Antibody substitutions against ribosomal protein bL17

The binder, an antibody Fv, covers a patch of helices and adjoining loops on large ribosomal subunit protein bL17 from Flavobacteriales incertae sedis. This surface mixes lysines and asparagines with aromatic and aliphatic side chains and a glutamate. All structures here are modeled, so every binding effect is a prediction, not a measurement.

Target: MRHKKKINHLGRKVGHRKNLIANMACSLITNKSNSINTTLSKAKELRKFIEPLFTISKNNNTHSHRILFSYLKSKFAIYHLFKNITPKIIERYGGYTRIIKIGSRLGDGAKTAIIELVV

Starting design: VH: EVQLVESGGGVVQPGRSLRLSCAASGFTLSNSYMHWVRQAPGKGLEWVAVIWGVGGFKYYADSVKGRFTISRDNSKSTLYLQMNNLRAEDTAVYYCARNSYYPSGGRYGPRYHIFYWGQGTLVTVSS VL: QSVLTQPPSVSAAPGQKVTISCSGSSSNVGSGRVSWYQQLPGTAPKLLIYDNNRRPSGIPDRFSGSKSGTSATLGITGLQTGDEADYYCGTREKGKMNRVFGGGTKLTVL

Predicted starting complex, target first:
Amino acid sequence: MRHKKKINHLGRKVGHRKNLIANMACSLITNKSNSINTTLSKAKELRKFIEPLFTISKNNNTHSHRILFSYLKSKFAIYHLFKNITPKIIERYGGYTRIIKIGSRLGDGAKTAIIELVV
Amino acid sequence: EVQLVESGGGVVQPGRSLRLSCAASGFTLSNSYMHWVRQAPGKGLEWVAVIWGVGGFKYYADSVKGRFTISRDNSKSTLYLQMNNLRAEDTAVYYCARNSYYPSGGRYGPRYHIFYWGQGTLVTVSS
Amino acid sequence: QSVLTQPPSVSAAPGQKVTISCSGSSSNVGSGRVSWYQQLPGTAPKLLIYDNNRRPSGIPDRFSGSKSGTSATLGITGLQTGDEADYYCGTREKGKMNRVFGGGTKLTVL
């Protein structure tokens, strides 16, 4: 019983981190600039998460919708992806995003970056 | 084998409507990027419209936007072009066309080039 | 008026080589991938070259394609009388789902 609670607590912490990256991916897809300002670490993590999803989006079929939903958890983001993002990237084969390093924050010294769609 | 067969062309007066059909076989229509491309007599190729994906997303050339509608019936494996308010400059052979897809091997998705063409159907808009 | 510029005609004798140019801009040929189509008289277009320099199955290697900057080139060697046709280049505009074509080049084999 106690091991299950500890495992569930750790599972929730991992789930919250995956939900954070998924929410960032949905934001990248849906915001007007297709760009996010975040830490360099999170930008790199987001790139690894979203680049395969952009590839999958080129095949707009039922299978692709199921896969995309399993990662993004947002039907609105998926609609926006197929309608507005896929046309911009259809001829690319990887390299759909770029990361621009900005520098360190004054407060905690964390390295910051912009991750954005390459059109 | 991929086959595309257009029909429904003919002679119509300006301002009238016409619907073109394209019978498709050898592939799944709903997963495909399908185009209409036209060619005026003695002239070059002009892209008209595309429909793609399960959601049936559509994009049109400016010259036909608001007058033409691309659509499909996946159960009949048929692509359509509804042409309203026809003009003399719409006179052309109309081709049904399809992209291909990359196989595996580091690339994934449609080849964003037209690989397959139908034989065409002639639309003449004249008084 | 075509978006992409091609010479209106080219000619050469059987067995010779010709090239056909296709000139565009940074927003089409420069950013996209170029395809080439052969249209024999009275027929539908047929794909010759895709992805700038790839041949689909069944197209002989005497047809070749290349791209540099905002210009693309179709090369045809060992010309045959059956190569007389109109040739079109095509690509898409950056960020769009359209196709844009050249005005076509009539090849005459003399």

H: and L: mark the binder's heavy and light chains, and unprefixed residues are the target's. Numbering is sequential along each chain. Each step is compared with the baseline, the best design so far.

We begin with H:Tyr33Leu/H:Phe57Pro/H:Tyr102Ser, which leaves computed binding about level, so the baseline stays. H:Tyr33 gives up its hydrogen bond to the Lys58 backbone, and serine loses a faint contact with Tyr93. In CDR-H2, proline only grazes Asn60 and Lys83, whereas phenylalanine lay against Tyr79, Phe82 and Lys83. Nearby H:Trp52 may compensate, gaining a backbone hydrogen bond to Asn60 and contacts with Phe82 and Thr86.

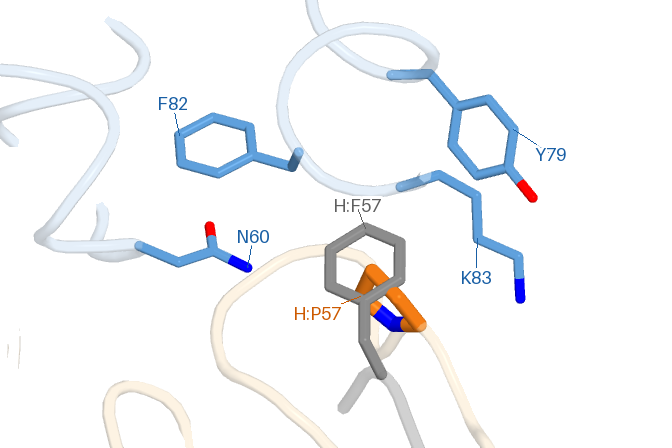
H:Phe57Pro beside Asn60, Tyr79, Phe82 and Lys83, with the old side chain gray, the new one orange and target residues blue. The close-ups each come from a single predicted structure, whose polar contacts are dashed; some don't hold up in repeat predictions, and the text doesn't count them.

With H:Tyr101Arg/L:Gly32Ser/L:Arg33Thr, predicted binding is essentially unchanged, and we keep the baseline. H:Tyr101 rested against Asn59, but arginine finds no steady partner. In CDR-L1, position 32 still just brushes Glu91. Threonine at 33 retains the backbone hydrogen bond to Glu91 and adds hydrogen bonding and packing there, but loses Tyr93. Gains and losses may cancel.

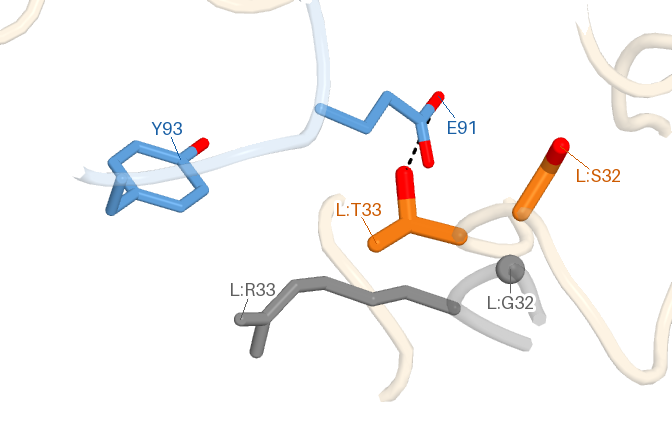
L:Arg33Thr and L:Gly32Ser with Glu91 and Tyr93.

H:Trp52Ile/H:Tyr102Val/L:Arg99Leu is predicted to bind far worse and is dropped. The original residues made only light contacts: H:Trp52 with Asn60, Phe82 and Pro87, H:Tyr102 with Tyr93, and L:Arg99 with Glu91. The variant cannot be placed reliably on the target, and those faint contacts do not explain why.

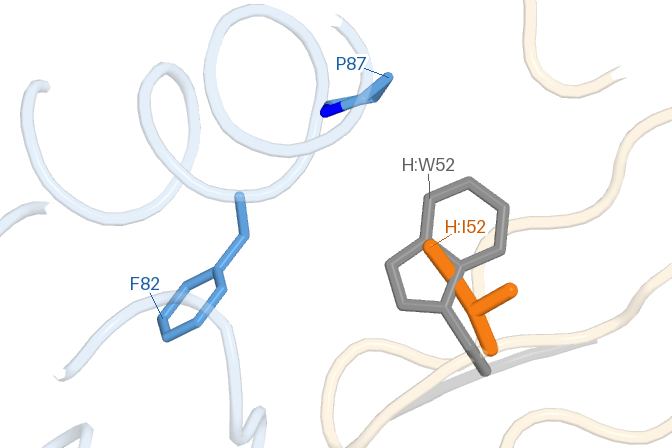
H:Trp52Ile near Phe82 and Pro87, with the variant laid onto the earlier design's pose.

Next comes H:Arg111Leu/L:Gly95Leu, and computed binding goes up, making this the baseline. In CDR-L3, glycine merely skimmed Pro87 and Lys88, while leucine settles against Lys88 and Val119. Its branched hydrocarbon plausibly suits valine and the nonpolar stem of lysine. H:Leu111 also grazes Tyr93, where arginine had no stable contact, so either substitution could contribute.

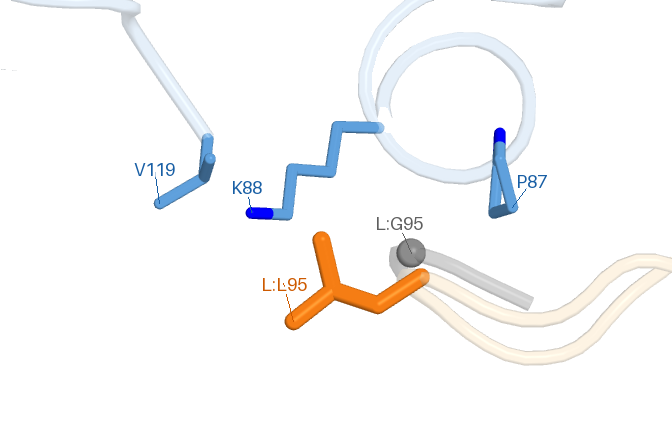
L:Gly95Leu with Pro87, Lys88 and Val119.

H:Gly55Glu/H:Gly109Thr/L:Arg33Lys is predicted to stabilize the complex and is carried forward. Where glycine made no lasting contact, H:Glu55 hydrogen-bonds to Asn60 and His65 and leans on Tyr79. In CDR-H3, H:Thr109 meets Lys58, replacing a faint touch on Asn59. L:Lys33 stays with Glu91, though it loses the bond to that residue's backbone and the Tyr93 contact. The H:Asn31 contact with Asn61 and the H:Tyr33 bond to Lys58 also lapse. Filling the former glycine sites seems to outweigh these losses.

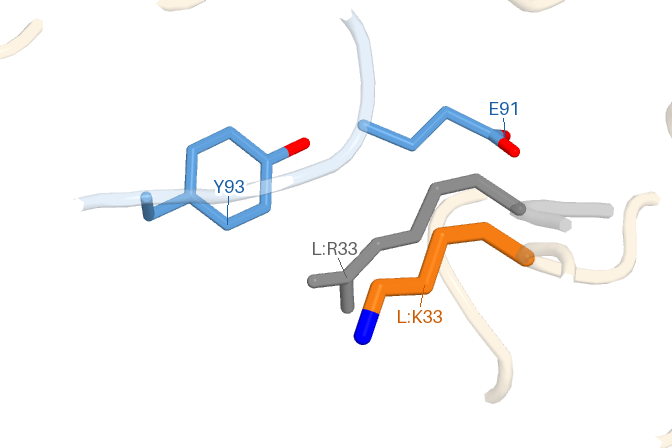
L:Arg33Lys beside Glu91 and Tyr93.

H:Glu55Ser/L:Arg92Glu is expected to hurt badly, and we discard it. No dependable pose emerges. Serine is probably too short to reproduce glutamate's contacts with Asn60, His65 and Tyr79. L:Arg92 hydrogen-bonded to the Pro87 backbone, lay along Ile90 and formed a salt bridge with Glu91, so reversing its charge could turn attraction into repulsion.

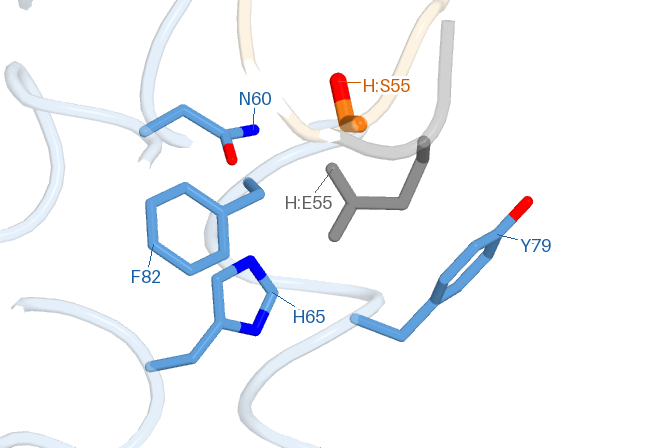
H:Glu55Ser near Asn60, His65, Tyr79 and Phe82, with the variant laid onto the earlier design's pose.

By the score, H:Phe57Ile/L:Lys33Arg/L:Leu95Asn is far inferior, so the baseline holds. Isoleucine keeps Phe82 and Lys83 but loses Tyr79, as does H:Glu55. Arginine touches Glu91 without the backbone hydrogen bond, and polar asparagine keeps Lys88 but releases Val119. Thinner nonpolar coverage may be the cost, despite new H:Trp52 contacts with Asn60, Phe82 and Thr86.

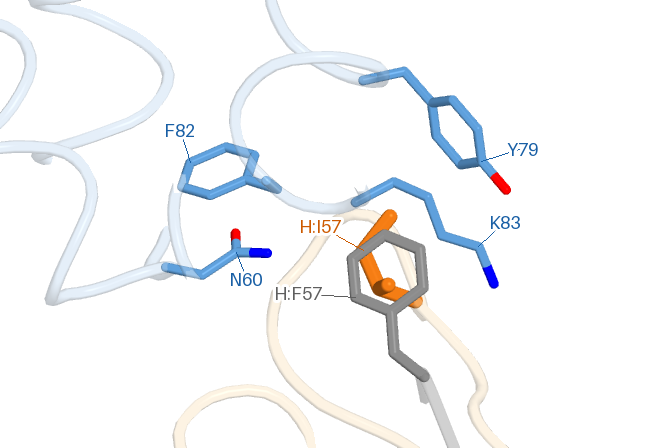
H:Phe57Ile with Asn60, Tyr79, Phe82 and Lys83.

For H:Tyr33Thr/H:Tyr112Gly/L:Gly32Tyr, computed binding goes down sharply, and the variant is set aside. Glycine removes the ring that covered Ile90, threonine loses light contacts with Lys58, Thr86 and Ile90, and the new tyrosine only brushes Glu91. The pose shifts: H:Leu111 reaches Pro87, but H:Pro110 leaves Lys58 and Asn59, and L:Lys33 loses its bond to Glu91. Uncovering hydrophobic Ile90 may loosen the whole arrangement.

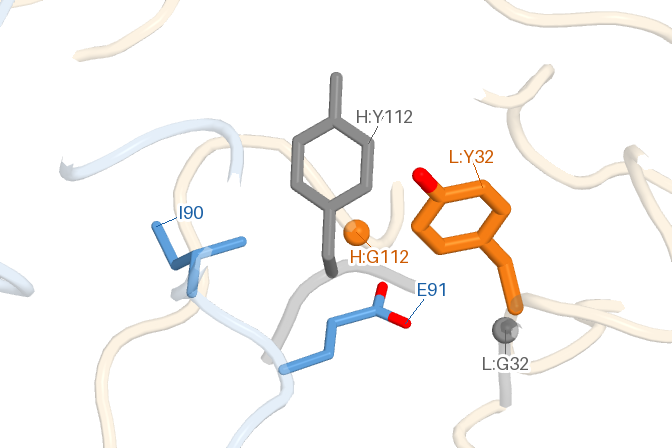
H:Tyr112Gly and L:Gly32Tyr with Ile90 and Glu91.

H:Trp52Tyr/H:Glu55Tyr/H:Tyr108Arg is predicted to bind better and becomes the baseline. H:Tyr55 keeps a hydrogen bond to His65, gives up the one to Asn60, and sets its ring against His65, Tyr79 and Phe82. A ring with a polar tip seems well matched to this aromatic pocket. H:Tyr52 presses against Asn60, where tryptophan had only skimmed Phe82. Position 108 still bonds to Asn59 through its backbone, which needs no particular side chain. H:Val54 now pairs backbone to backbone with Asn60 and touches Phe82, and H:Tyr33 regains its Lys58 bond. No single substitution can claim the gain.

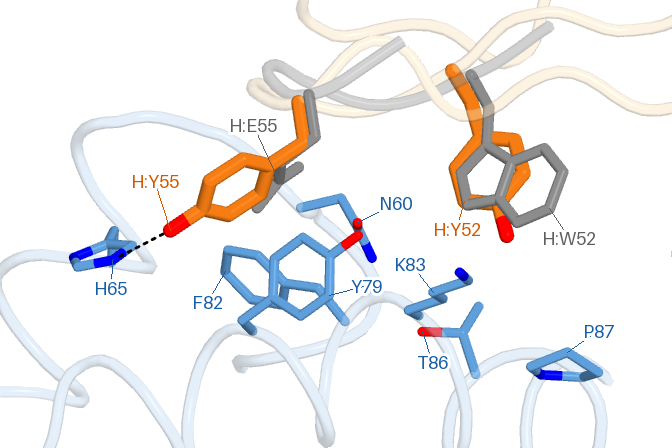
H:Glu55Tyr and H:Trp52Tyr among Asn60, His65, Tyr79, Phe82, Lys83, Thr86 and Pro87.

H:Tyr33Thr/H:Tyr102Leu/L:Arg92Met is predicted to destabilize the complex greatly and is not kept. The model finds no trustworthy placement. H:Tyr33 had linked the Lys58 backbone with Ile90, and H:Tyr102 now lay against Tyr93. Methionine is long like arginine, but can supply neither the side-chain hydrogen bond to Pro87 nor the charge for Glu91, a plausible part of the loss.

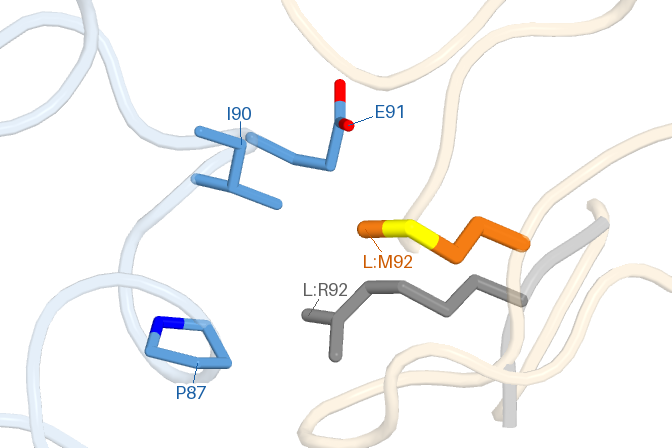
L:Arg92Met with Pro87, Ile90 and Glu91.

Computed binding goes down steeply with H:Asn31Tyr/H:Tyr33Leu, leaving the baseline in place. In CDR-H1, the new tyrosine touches Asn61 without asparagine's hydrogen bond. Leucine, lacking a hydroxyl, loses the Lys58 bond and hardly reaches Ile90. H:Val54 also loses Phe82 and its backbone pairing with Asn60, though it still bonds to that residue. The same leucine was tolerated in the first step, so its effect probably depends on the surrounding residues.

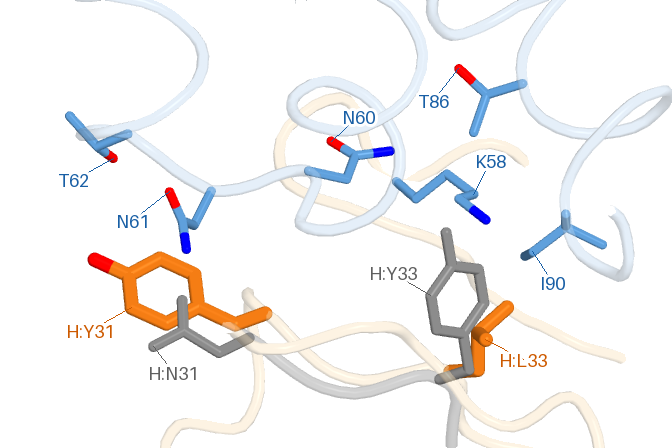
H:Asn31Tyr and H:Tyr33Leu with Lys58, Asn60, Asn61, Thr62, Thr86 and Ile90.

H:Phe57Asn/L:Arg92Pro is expected to hurt, and we pass it over. Asparagine holds Lys83 but abandons Tyr79 and Phe82. Proline still touches Glu91, without the salt bridge, the Pro87 bond or the Ile90 contact. New hydrogen bonds, from H:Tyr33 to Asn60 and from H:Tyr52 to the Phe82 backbone, may cushion the loss.

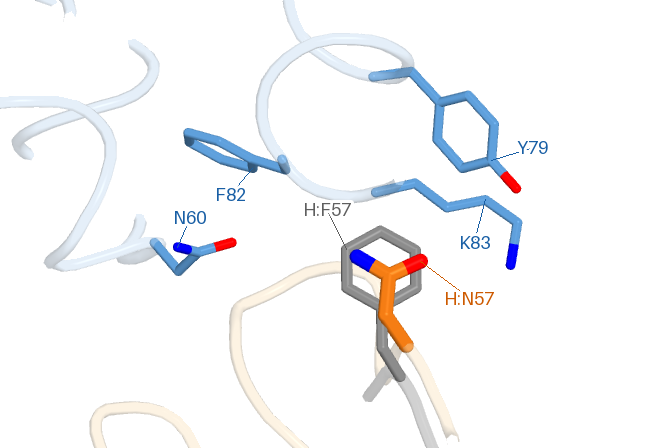
H:Phe57Asn beside Asn60, Tyr79, Phe82 and Lys83.

H:Tyr59Trp/H:Thr109Asp/L:Arg99Lys is predicted to bind much worse and is rejected. None of the new residues holds a steady contact. H:Tyr59 had grazed Lys83 and Pro87, H:Thr109 had come to rest on Tyr93, and L:Arg99 had formed a salt bridge with Glu91. Lysine keeps the charge but perhaps lacks the reach. H:Tyr52, H:Val54 and H:Pro110 also lose contacts, suggesting a wider disturbance.

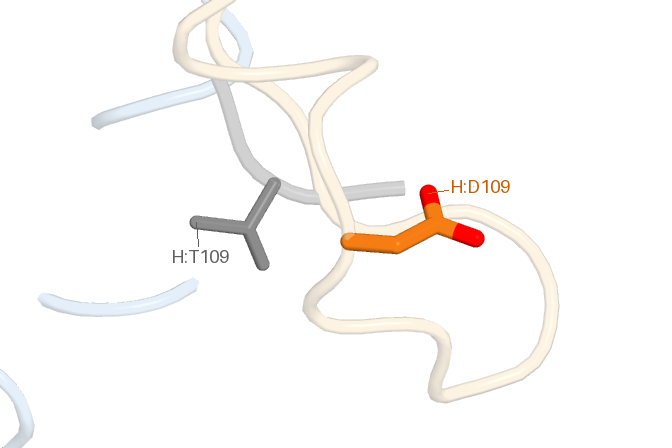
H:Thr109Asp, with the old binder laid onto the new pose and no target residue close enough to draw.

H:Tyr33His/H:Tyr55Leu is far inferior by the score, so the baseline stands. Its placement is too uncertain to read contacts from. Histidine is shorter than tyrosine and may not span Lys58 and Ile90. Leucine offers neither a hydrogen bond for His65 nor a ring for Tyr79 and Phe82. Either change could be responsible.

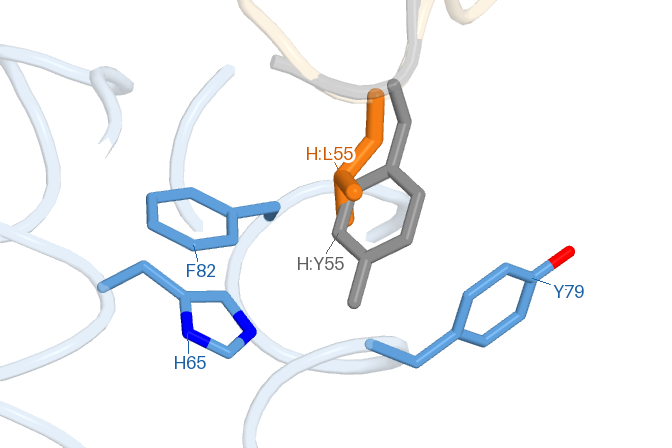
H:Tyr55Leu with His65, Tyr79 and Phe82.

The best design overall comes from the ninth step and carries H:Trp52Tyr/H:Gly55Tyr/H:Tyr108Arg/H:Gly109Thr/H:Arg111Leu/L:Arg33Lys/L:Gly95Leu. It is predicted to bind far better than the start, with a confidently modeled interface.

Final design: VH: EVQLVESGGGVVQPGRSLRLSCAASGFTLSNSYMHWVRQAPGKGLEWVAVIYGVYGFKYYADSVKGRFTISRDNSKSTLYLQMNNLRAEDTAVYYCARNSYYPSGGRRTPLYHIFYWGQGTLVTVSS VL: QSVLTQPPSVSAAPGQKVTISCSGSSSNVGSGKVSWYQQLPGTAPKLLIYDNNRRPSGIPDRFSGSKSGTSATLGITGLQTGDEADYYCGTREKLKMNRVFGGGTKLTVL

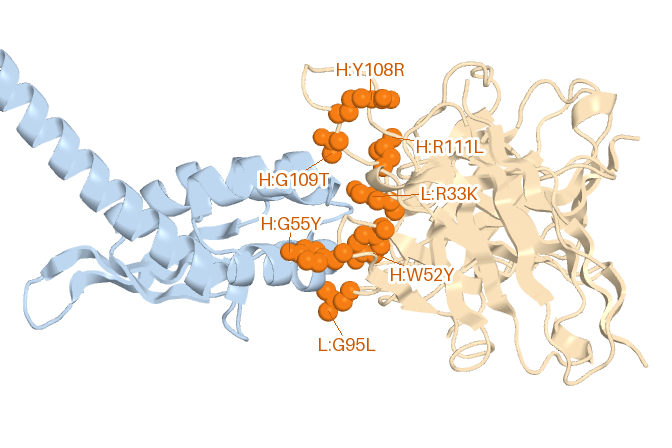
The whole final complex, with the target pale blue, the binder pale orange and side chains that differ from the start as orange spheres.

What does this target want? Because substitutions came in groups, the preferences are inferences. The predictions favor aromatic cover for His65, Tyr79 and Phe82, from H:Tyr55 with its hydrogen-bonding tip and from H:Phe57. They favor nonpolar contact with Ile90 from H:Tyr112, and with Lys88 and Val119 from L:Leu95. Around Glu91 they favor arginines at L:92 and L:99, with L:Arg92 also bonding to the Pro87 backbone. Along Lys58 to Asn61 they favor hydrogen bonds from the side chains of H:Asn31 and H:Tyr33 and the backbones of H:Val54 and H:Arg108, while H:Tyr102 and H:Thr109 cover Tyr93.

The predictions argue against removing or reversing the charge at L:92, placing aspartate at H:109 or a polar residue at L:95, and shrinking the aromatics at H:33, H:55, H:57 and H:112, although smaller residues at H:33 and H:57 were tolerated together in the starting design.